# Shaping a nanobody against a Novosphingobium polyhydroxyalkanoic acid system protein

The nanobody covers a mostly helical surface of its target, a polyhydroxyalkanoic acid system protein from Novosphingobium. The helices and adjoining loops present leucines, methionines and a phenylalanine among polar and charged side chains. All structures and binding outcomes here come from computation, not experiment.

Target sequence: MDIAIPHSLGRVEAKRRIEVGLPKLAAHIPGGGSLASEWAGDYVLNMTITALGSRIPVSLTIEEDRLSGSLEVPALMRMMQGQVAEFVKLSAGKMLDKP

Starting nanobody: EVQLVESGGGLVQPGGSLTLSCAASGFTFSIKTMAWYRQAPGKKRELVAGINSGGSTSYMDSVKGRFTISRDNAKNSVYLQMNSLRAEDTAVYYCATIEIKITGSGFPVLRLLWGQGTLVTVSS

Modelled complex:
Amino acid sequence: MDIAIPHSLGRVEAKRRIEVGLPKLAAHIPGGGSLASEWAGDYVLNMTITALGSRIPVSLTIEEDRLSGSLEVPALMRMMQGQVAEFVKLSAGKMLDKP
Amino acid sequence: EVQLVESGGGLVQPGGSLTLSCAASGFTFSIKTMAWYRQAPGKKRELVAGINSGGSTSYMDSVKGRFTISRDNAKNSVYLQMNSLRAEDTAVYYCATIEIKITGSGFPVLRLLWGQGTLVTVSS
């Protein structure tokens, strides 16, 4: 599924805030979950969230006026995809907020 | 406080049926996704079935066609109808819901909340 999170930071500042925030996000994953991430390009972040008994691939692209992203929710978990998307949106919004 | 109380477990023969119930309190039930998980001895807890607030459902492959999840928002309850039961369905069954909680740091946490479980034993 696709998500979008508007911002007015420009892509360079948005990337900086995400880089600072990723360790903080990883520290807030509850026991039994994890976050792995890597940059696929200067402005594309690939992540894997292990939570709810499943691995959930997430791809975020940093744009000048928004984050655009996709979540690959397994079919068994499709009824939970709204909550996963909301978690990603809230986490991204917090990372884009001032540190 | 969030509470989830499962009931309806018991001993049943292969091919038999059981209905599990889960009574929920401490949150706005009608807007929450609900799920059933199970844990067999020596195995990891696994997602069996889920139902969202709009009534859309999903099932693990091994229970499709045999199990039906349903909800009654007026009674704050979720159900699992289990038919054509097999020995491999023997497990503790847990009712669960997803919670997003904002921590003191402002970062969200995504977690499952569980009941105490109800035992289903399928045996001759």
């Amino acid at each position: 599924m696709d998500i979008a999170i508007p911002h007015s930071l420009g892509r360079v500042e948005a990337k900086r805030r995400i880089e600072v925030g990723l360790p903080k996000l990883a520290a807030h994953i509850p026991g039994g979950g994890s976050l792995a991430s890597e940059w696929a390009g200067d402005y594309v972040l690939n992540m894997t969230i292990t939570a709810l008994g499943s691995r959930i691939p997430v791809s975020l692209t940093i744009e000048e006026d928004r984050l655009s992203g996709s979540l690959e929710v397994p079919a068994l978990m499709r009824m939970m995809q709204g909550q996963v998307a909301e978690f990603v949106k809230l986490s991204a919004g917090k990372m884009l907020d001032k540190p | 406080e969030v509470q989830l109380v499962e009931s309806g477990g018991g001993l049943v023969q292969p091919g038999g049926s059981l209905t599990l119930s889960c009574a929920a309190s401490g949150f706005t039930f009608s807007i929450k996704t609900m799920a059933w998980y199970r844990q067999a001895p020596g195995k990891k807890r696994e997602l069996v079935a889920g139902i969202n607030s709009g009534g859309s459902t999903s099932y693990m492959d091994s229970v499709k066609g045999r199990f039906t999840i349903s909800r009654d928002n007026a009674k704050n309850s979720v159900y699992l109808q289990m038919n054509s039961l097999r020995a491999e369905d023997t497990a503790v069954y847990y009712c669960a819901t997803i919670e997003i909680k904002i921590t003191g740091s402002g970062f969200p946490v995504l977690r499952l909340l569980w009941g105490q479980g109800t035992l289903v034993t399928v045996s001759s």

Residues are numbered sequentially along each chain, not by an antibody scheme. Every mutation is in the binder, whose variable loops are CDR1, CDR2 and CDR3. Each round starts from the running best and is compared with it.

## CDR3 along the target's helices

Round 1. What does I100->L do, where the CDR3 isoleucine lies against target E86 and F87?

Prediction: The mutation is computed to be favorable and enters the running best. L100 keeps both contacts and adds target L90, which binder I102 now also meets, while binder T103 leaves target H28. Better coverage of this helix may explain the gain.

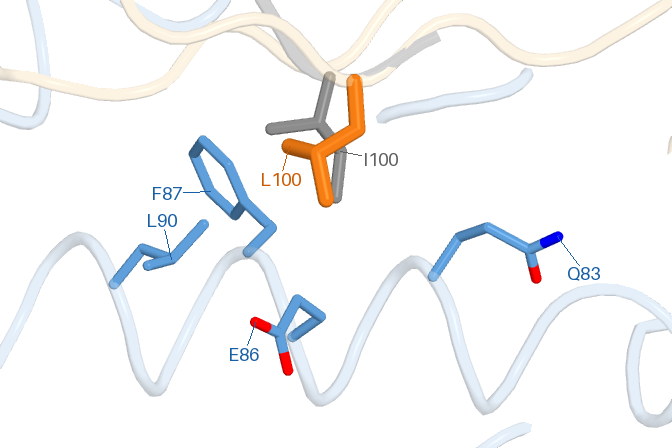
I100->L, with the old side chain in gray, the new one in orange and target Q83, E86, F87 and L90 in blue. Throughout, dashed lines are the polar contacts of just the one model drawn; the text follows the consensus of the predictions, so the two can differ.

Round 2. Binder F107 rests on target K24, L25, H28, K94 and M95, while G106 grazes target K94 and R111 grazes target P30 and L52. How does G106->D/F107->N/R111->L fare?

Prediction: It is computed to be strongly unfavorable, and no reliable complex emerges. A small polar amide probably cannot replace a ring spanning two helices, though the other mutations may contribute.

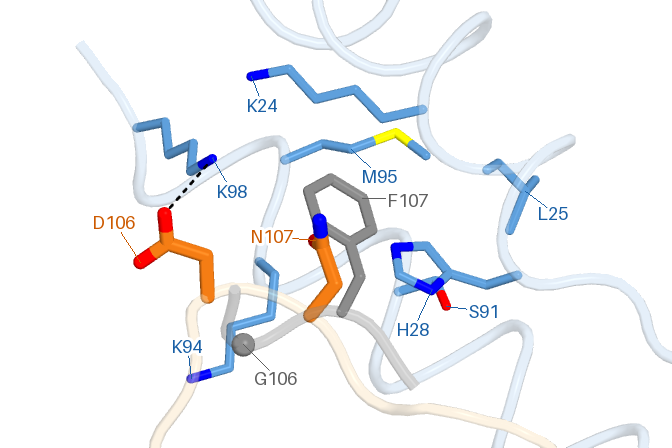
F107->N and G106->D near target K24, L25, H28, K94 and M95.

Round 3. What about L100->T/V109->F/L110->T? L100 touches target E86, F87 and L90, V109 touches target P30, and L110 sits among target L52, Q83, V84 and F87.

Prediction: This set is computed to be highly unfavorable, leaving the binder's placement uncertain. Two threonines plausibly strip nonpolar cover from target F87, but their effect cannot be separated from that of the bulky phenylalanine.

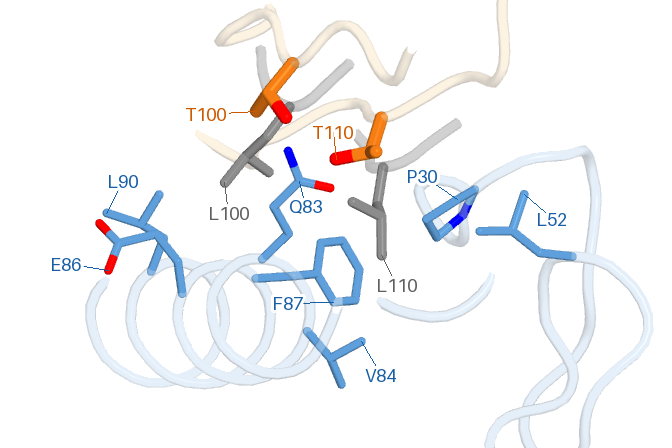
L110->T and L100->T with target L52, V84, E86, F87 and L90.

Round 4. Binder S105 hydrogen-bonds to target H28 and, through its backbone, to target K94. V109 meets target P30, and R111 skims target P30 and L52. What follows from S105->Y/V109->K/R111->Q?

Prediction: The result is computed to be unfavorable. Y105 loses both bonds and K109 only brushes target P30 and F87, although Q111 settles against target P30. The lost bonds and looser packing at position 109 are likely costs.

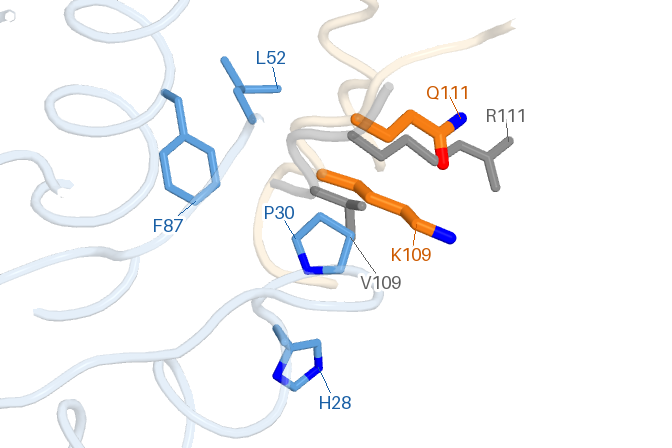
V109->K and R111->Q beside target H28, P30, L52 and F87.

## CDR2 and CDR3 across the site

Round 5. How does N52->V/S56->F/G106->P compare, given that binder N52 and S56 touch target M79 and G106 hardly reaches target K94?

Prediction: It is computed to be neutral, so the running best stands. V52 still meets target M79, and F56 finds no stable partner. P106 gains target H28 as binder S105 loses its bond to that histidine, so gains and losses may cancel.

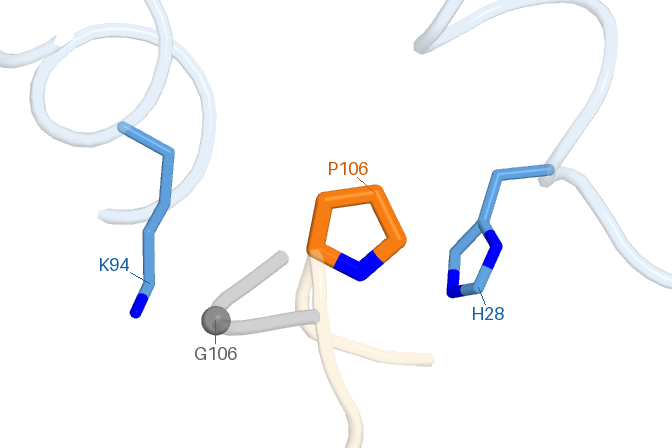
G106->P with target H28 and K94.

Round 6. Binder S56 contacts target M79, I98 contacts target L52, M80 and Q83, and L100 contacts target E86, F87 and L90. What does S56->I/I98->P/L100->I bring?

Prediction: The combination is computed to be favorable and becomes the running best. I56 shifts to target R78, and binder S58 gains a hydrogen bond to the backbone of target A75. P98 and the restored I100 keep their predecessors' partners, so reaching target L90 does not require leucine. Proline may stiffen the base of CDR3, but no single mutation can take the credit.

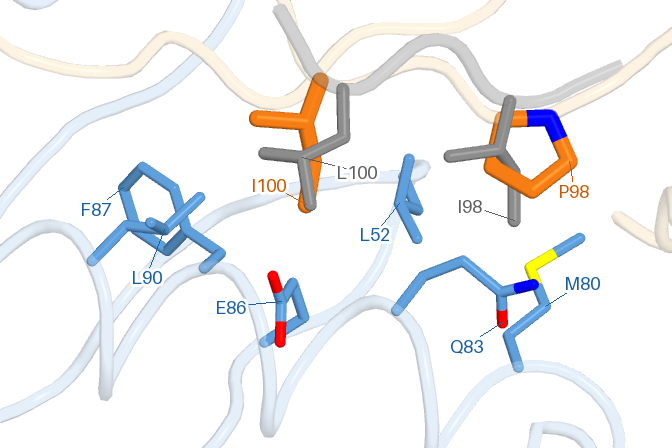
L100->I and I98->P against target L52, M80, Q83, E86, F87 and L90.

Round 7. What happens with Y59->F/L110->F/L112->D? Y59 grazes target L76, L110 nestles among target L52, V84 and F87, and L112 leans on target L52.

Prediction: These mutations are computed to be strongly unfavorable, despite new contacts. F110 reaches target I49 and A51 in place of L52, and D112 hydrogen-bonds to the backbone of target L52. Meanwhile CDR2 loses bonds to target A75 and R78. The larger ring may shift the binder, or the acid may be costly beside a nonpolar patch.

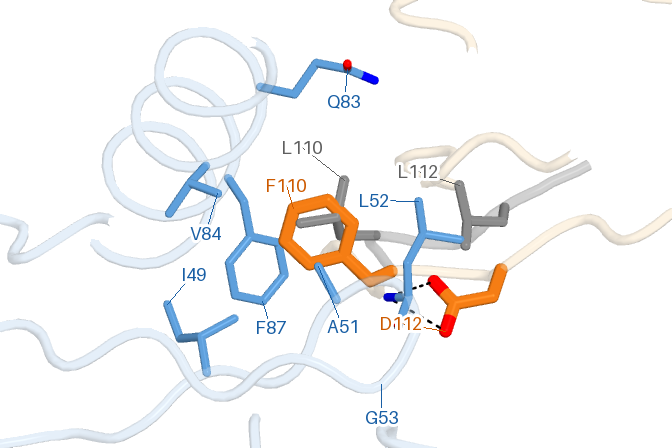
L110->F and L112->D with target I49, A51, L52, V84 and F87.

## The CDR3 tip and its neighbors

Round 8. Binder P98 touches target L52, M80 and Q83, G106 skims target K94, and F107 spans target K24, L25, H28, K94 and M95. What comes of P98->Q/G106->N/F107->V?

Prediction: The change is computed to be unfavorable by a wide margin. Q98 makes a backbone hydrogen bond to target Q83 and N106 bonds to target K94, but V107 reaches only target L25 and H28. Binder L110 also loses target L52 and V84. The new bonds apparently cannot repay the lost packing.

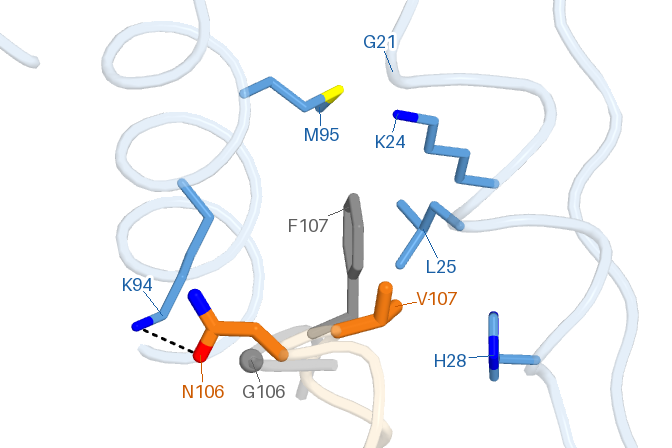
F107->V and G106->N among target K24, L25, H28, K94 and M95.

Round 9. What of N52->D/F107->W/V109->I, where N52 touches target M79, F107 bridges the two helices and V109 touches target P30?

Prediction: Together they are computed to be neutral and are not kept. W107 retains the phenylalanine's partners and adds target G21, while D52 and I109 keep the old contacts. The site seems to have room for a larger aromatic ring.

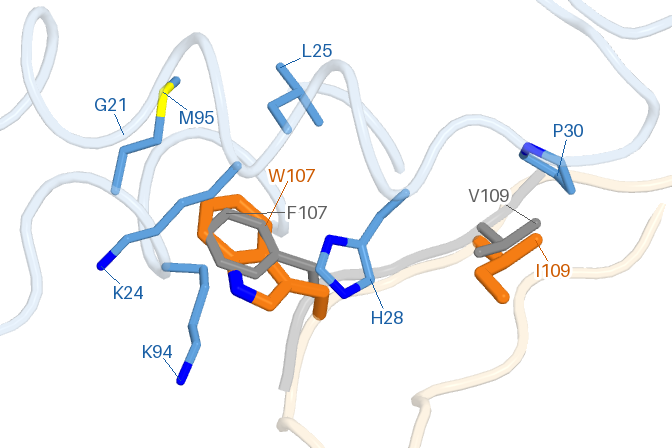
F107->W and V109->I with target G21, K24, L25, H28, P30, K94 and M95.

Round 10. Binder R111 makes only glancing contact with target L52. What does R111->Q do alone?

Prediction: It is computed to be neutral, and arginine stays. Q111 merely brushes target P30 and L52, suggesting that the positive charge here contributes little.

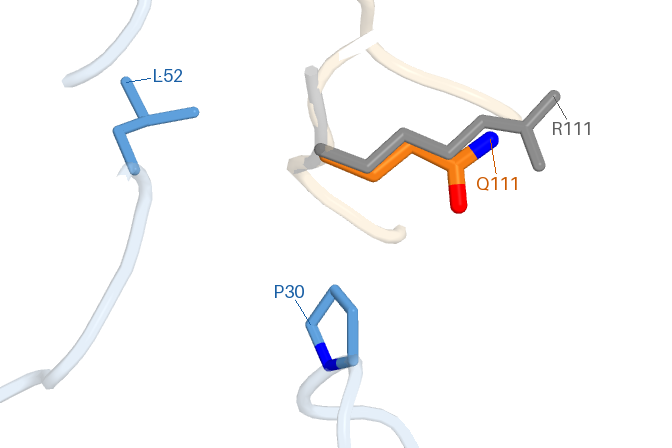
R111->Q near target P30 and L52.

Round 11. With N52 on target M79, binder I56 on target R78 and F107 between the helices, how does N52->R/I56->Y/F107->L turn out?

Prediction: The trio is computed to be unfavorable. R52 and Y56 both touch target M79, but L107 holds only target H28 and K94, and the binder's backbone bonds to target R78 and K94 disappear. Leucine is hydrophobic but probably lacks the breadth of a ring, although the CDR2 mutations may share the blame.

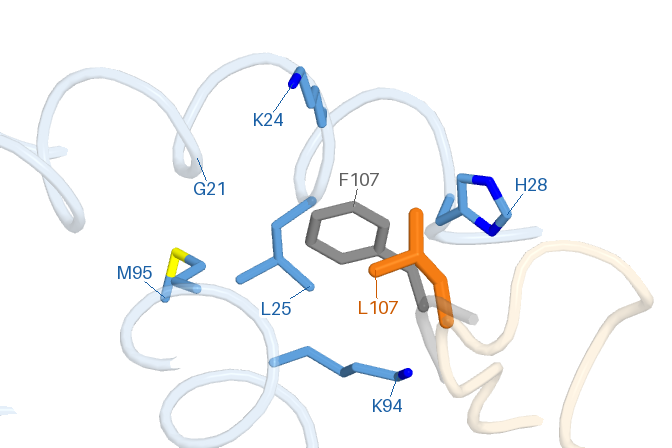
F107->L facing target K24, L25, H28, K94 and M95.

## Around target M79 and F87

Round 12. What results from A35->W/L110->R/R111->W? A35 lightly touches target M79 and M80, L110 fits against target L52, V84 and F87, and R111 grazes target L52.

Prediction: The variant is computed to be highly unfavorable, with no dependable binding position. Putting a charge into the nonpolar pocket at position 110 is a likely cause, and the tryptophans could add crowding.

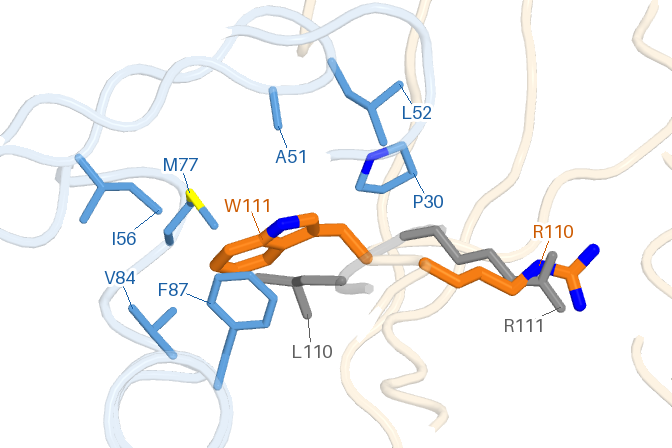
R111->W and L110->R with target P30, A51, L52, V84 and F87.

Round 13. In CDR1, T33 rests on target M79 and hydrogen-bonds to its backbone and to target Q83. What is the effect of T33->E?

Prediction: This single mutation is computed to be unfavorable. E33 touches target M80 but makes neither bond, and binder S58 loses its bond to target A75. Threonine's short reach and hydroxyl seem suited to this spot, whereas charged glutamate is longer and its side chain cannot donate a hydrogen bond.

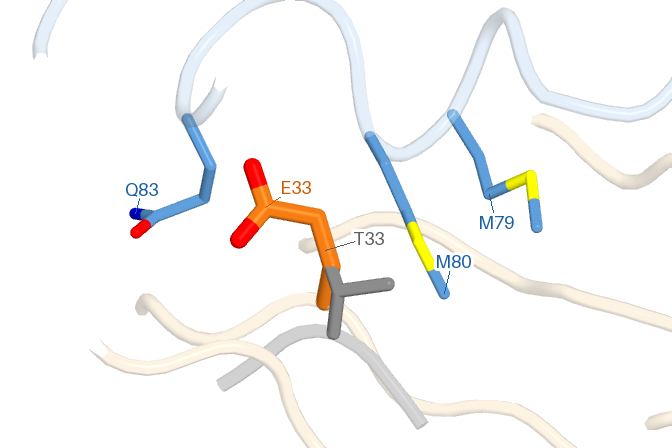
T33->E beside target M79, M80 and Q83.

Round 14. How does P108->S fare, replacing a proline that lies on target F87, L90 and S91?

Prediction: On its own it is computed to be strongly unfavorable, and the binder can no longer be placed reliably. Proline probably supplies both a nonpolar surface and a backbone restraint that positions neighboring F107. Serine offers neither.

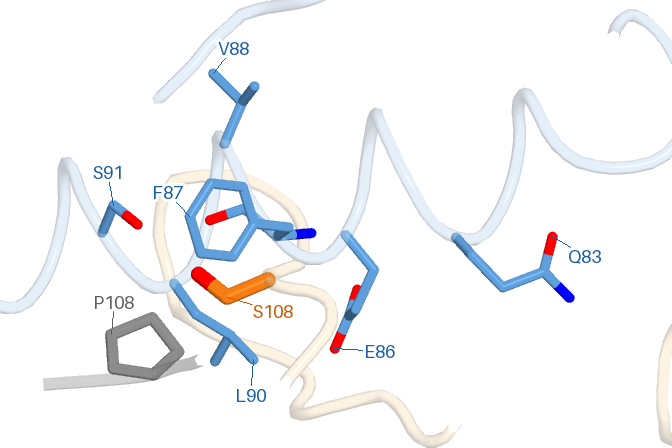
P108->S laid onto the earlier design's pose, with target F87, L90 and S91.

Round 15. Binder S58 touches target L76 and hydrogen-bonds to target R78 and the A75 backbone. S105 bonds to target H28 and K94, and R111 skims target L52. What does S58->Y/S105->M/R111->P do?

Prediction: It is computed to be very unfavorable and yields no trustworthy complex. Large side chains may not fit where the serines make close polar contacts, and proline could also distort CDR3.

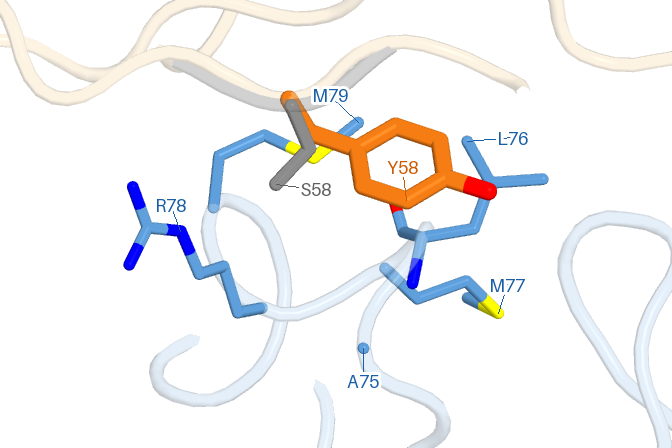
S58->Y overlaid on the earlier design's pose, with target A75, L76, M77, R78 and M79.

Round 16. And P108->L, again replacing the proline against target F87, L90 and S91?

Prediction: Leucine is computed to be unfavorable. It keeps target F87 and L90 and trades target S91 for K94, while binder S105 and F107 lose their hold on that lysine. The penalty is milder than with serine, suggesting that nonpolar bulk replaces part of proline's role but not its shape.

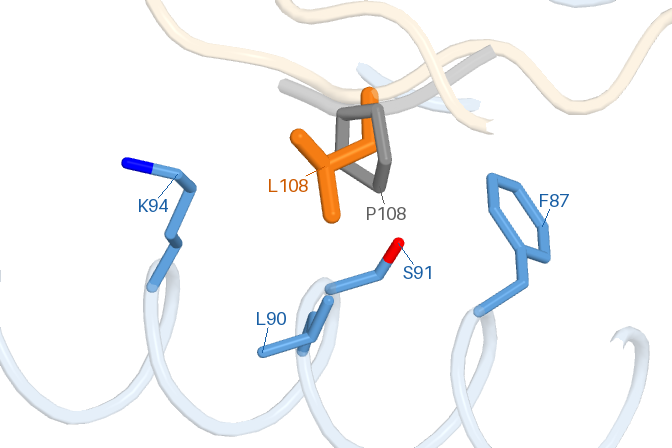
P108->L with target F87, L90, S91 and K94.

## CDR3 between target H28 and L52

Round 17. Binder F107 covers target K24, L25, H28, K94 and M95, while R111 grazes target L52 and L112 rests on it. What comes of F107->W/R111->Q/L112->N?

Prediction: This set is computed to be favorable and is carried forward as the running best. W107 adds target G21, Q111 and N112 make only faint contact, and binder L47 regains target M80. The contacts do not settle the cause: W107 appears earlier in a neutral set, Q111 is neutral alone, and N112 is not tested separately.

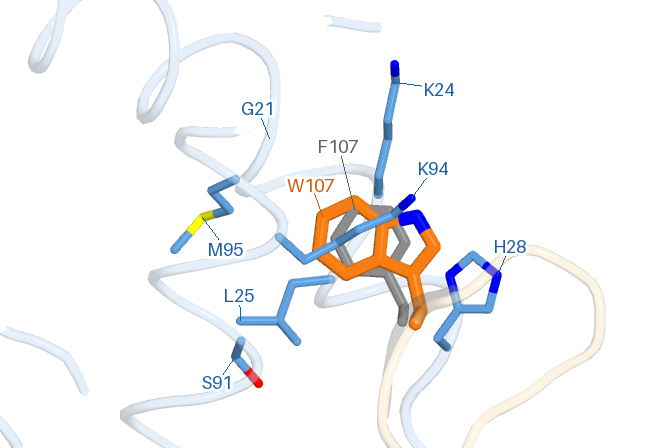
F107->W among target G21, K24, L25, H28, S91, K94 and M95.

Round 18. What about T57->E/G106->E/L110->V? The T57 backbone bonds to target R78, G106 brushes target K94, and L110 contacts target A51, L52, V84 and F87.

Prediction: The mutations are computed to be strongly unfavorable, with no convincing bound arrangement. Valine may be too short for the pocket, though either glutamate could also be responsible.

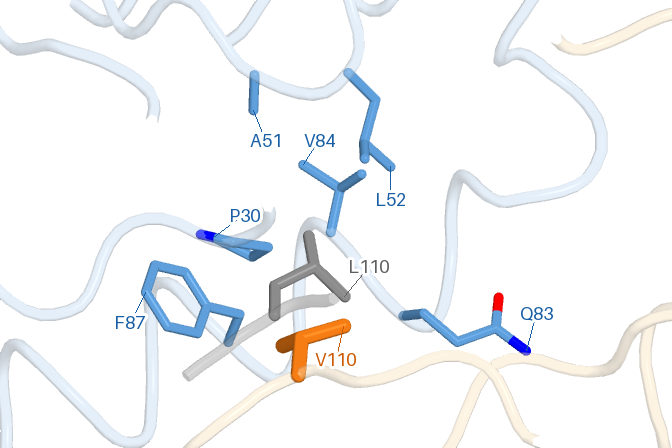
L110->V with target A51, L52, V84 and F87.

## The whole interface

The best design comes from round 17 and is computed to be far more favorable than the start. It carries S56->I/I98->P/F107->W/R111->Q/L112->N, with position 100 back at isoleucine.

Final nanobody: EVQLVESGGGLVQPGGSLTLSCAASGFTFSIKTMAWYRQAPGKKRELVAGINSGGITSYMDSVKGRFTISRDNAKNSVYLQMNSLRAEDTAVYYCATPEIKITGSGWPVLQNLWGQGTLVTVSS

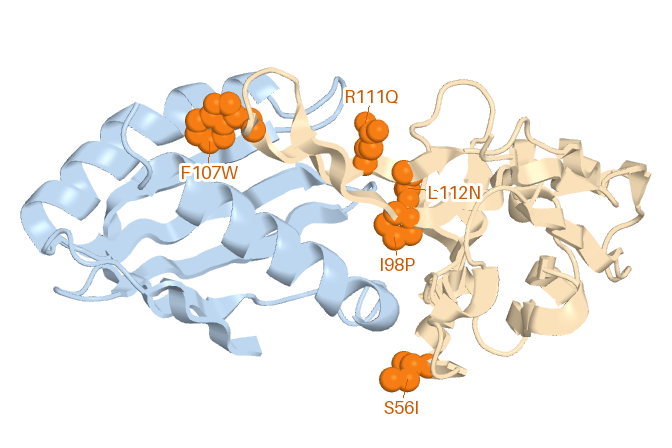
The final complex, with the target in pale blue, the binder in pale orange and side chains that differ from the start as orange spheres.

For this target, the predictions favor a CDR3 with closely fitted nonpolar side chains. Binder position 107 suits a broad aromatic, tryptophan or phenylalanine, bridging the helices that carry target H28 and K94. Position 108 favors proline against target F87, L90 and S91, and position 110 favors leucine among target L52, V84 and F87. Binder P98 and an isoleucine or leucine at 100 extend this surface, while position 111 accepts arginine or glutamine.

Around that core, the predictions favor small hydrogen-bonding side chains: T33 at target M79, S58 at target A75 and S105 at target H28. Framework residues Y37, L47 and M60 also cover the site, but are never varied.

The clearest things to avoid, each shown by a single mutation, are serine or leucine at 108 and glutamate at 33. Combined mutations also argue against a nonaromatic residue at 107, a change in size or polarity at 110, and bulky replacements for S58 and S105. In these models, new hydrogen bonds do not make up for disturbing the nonpolar core.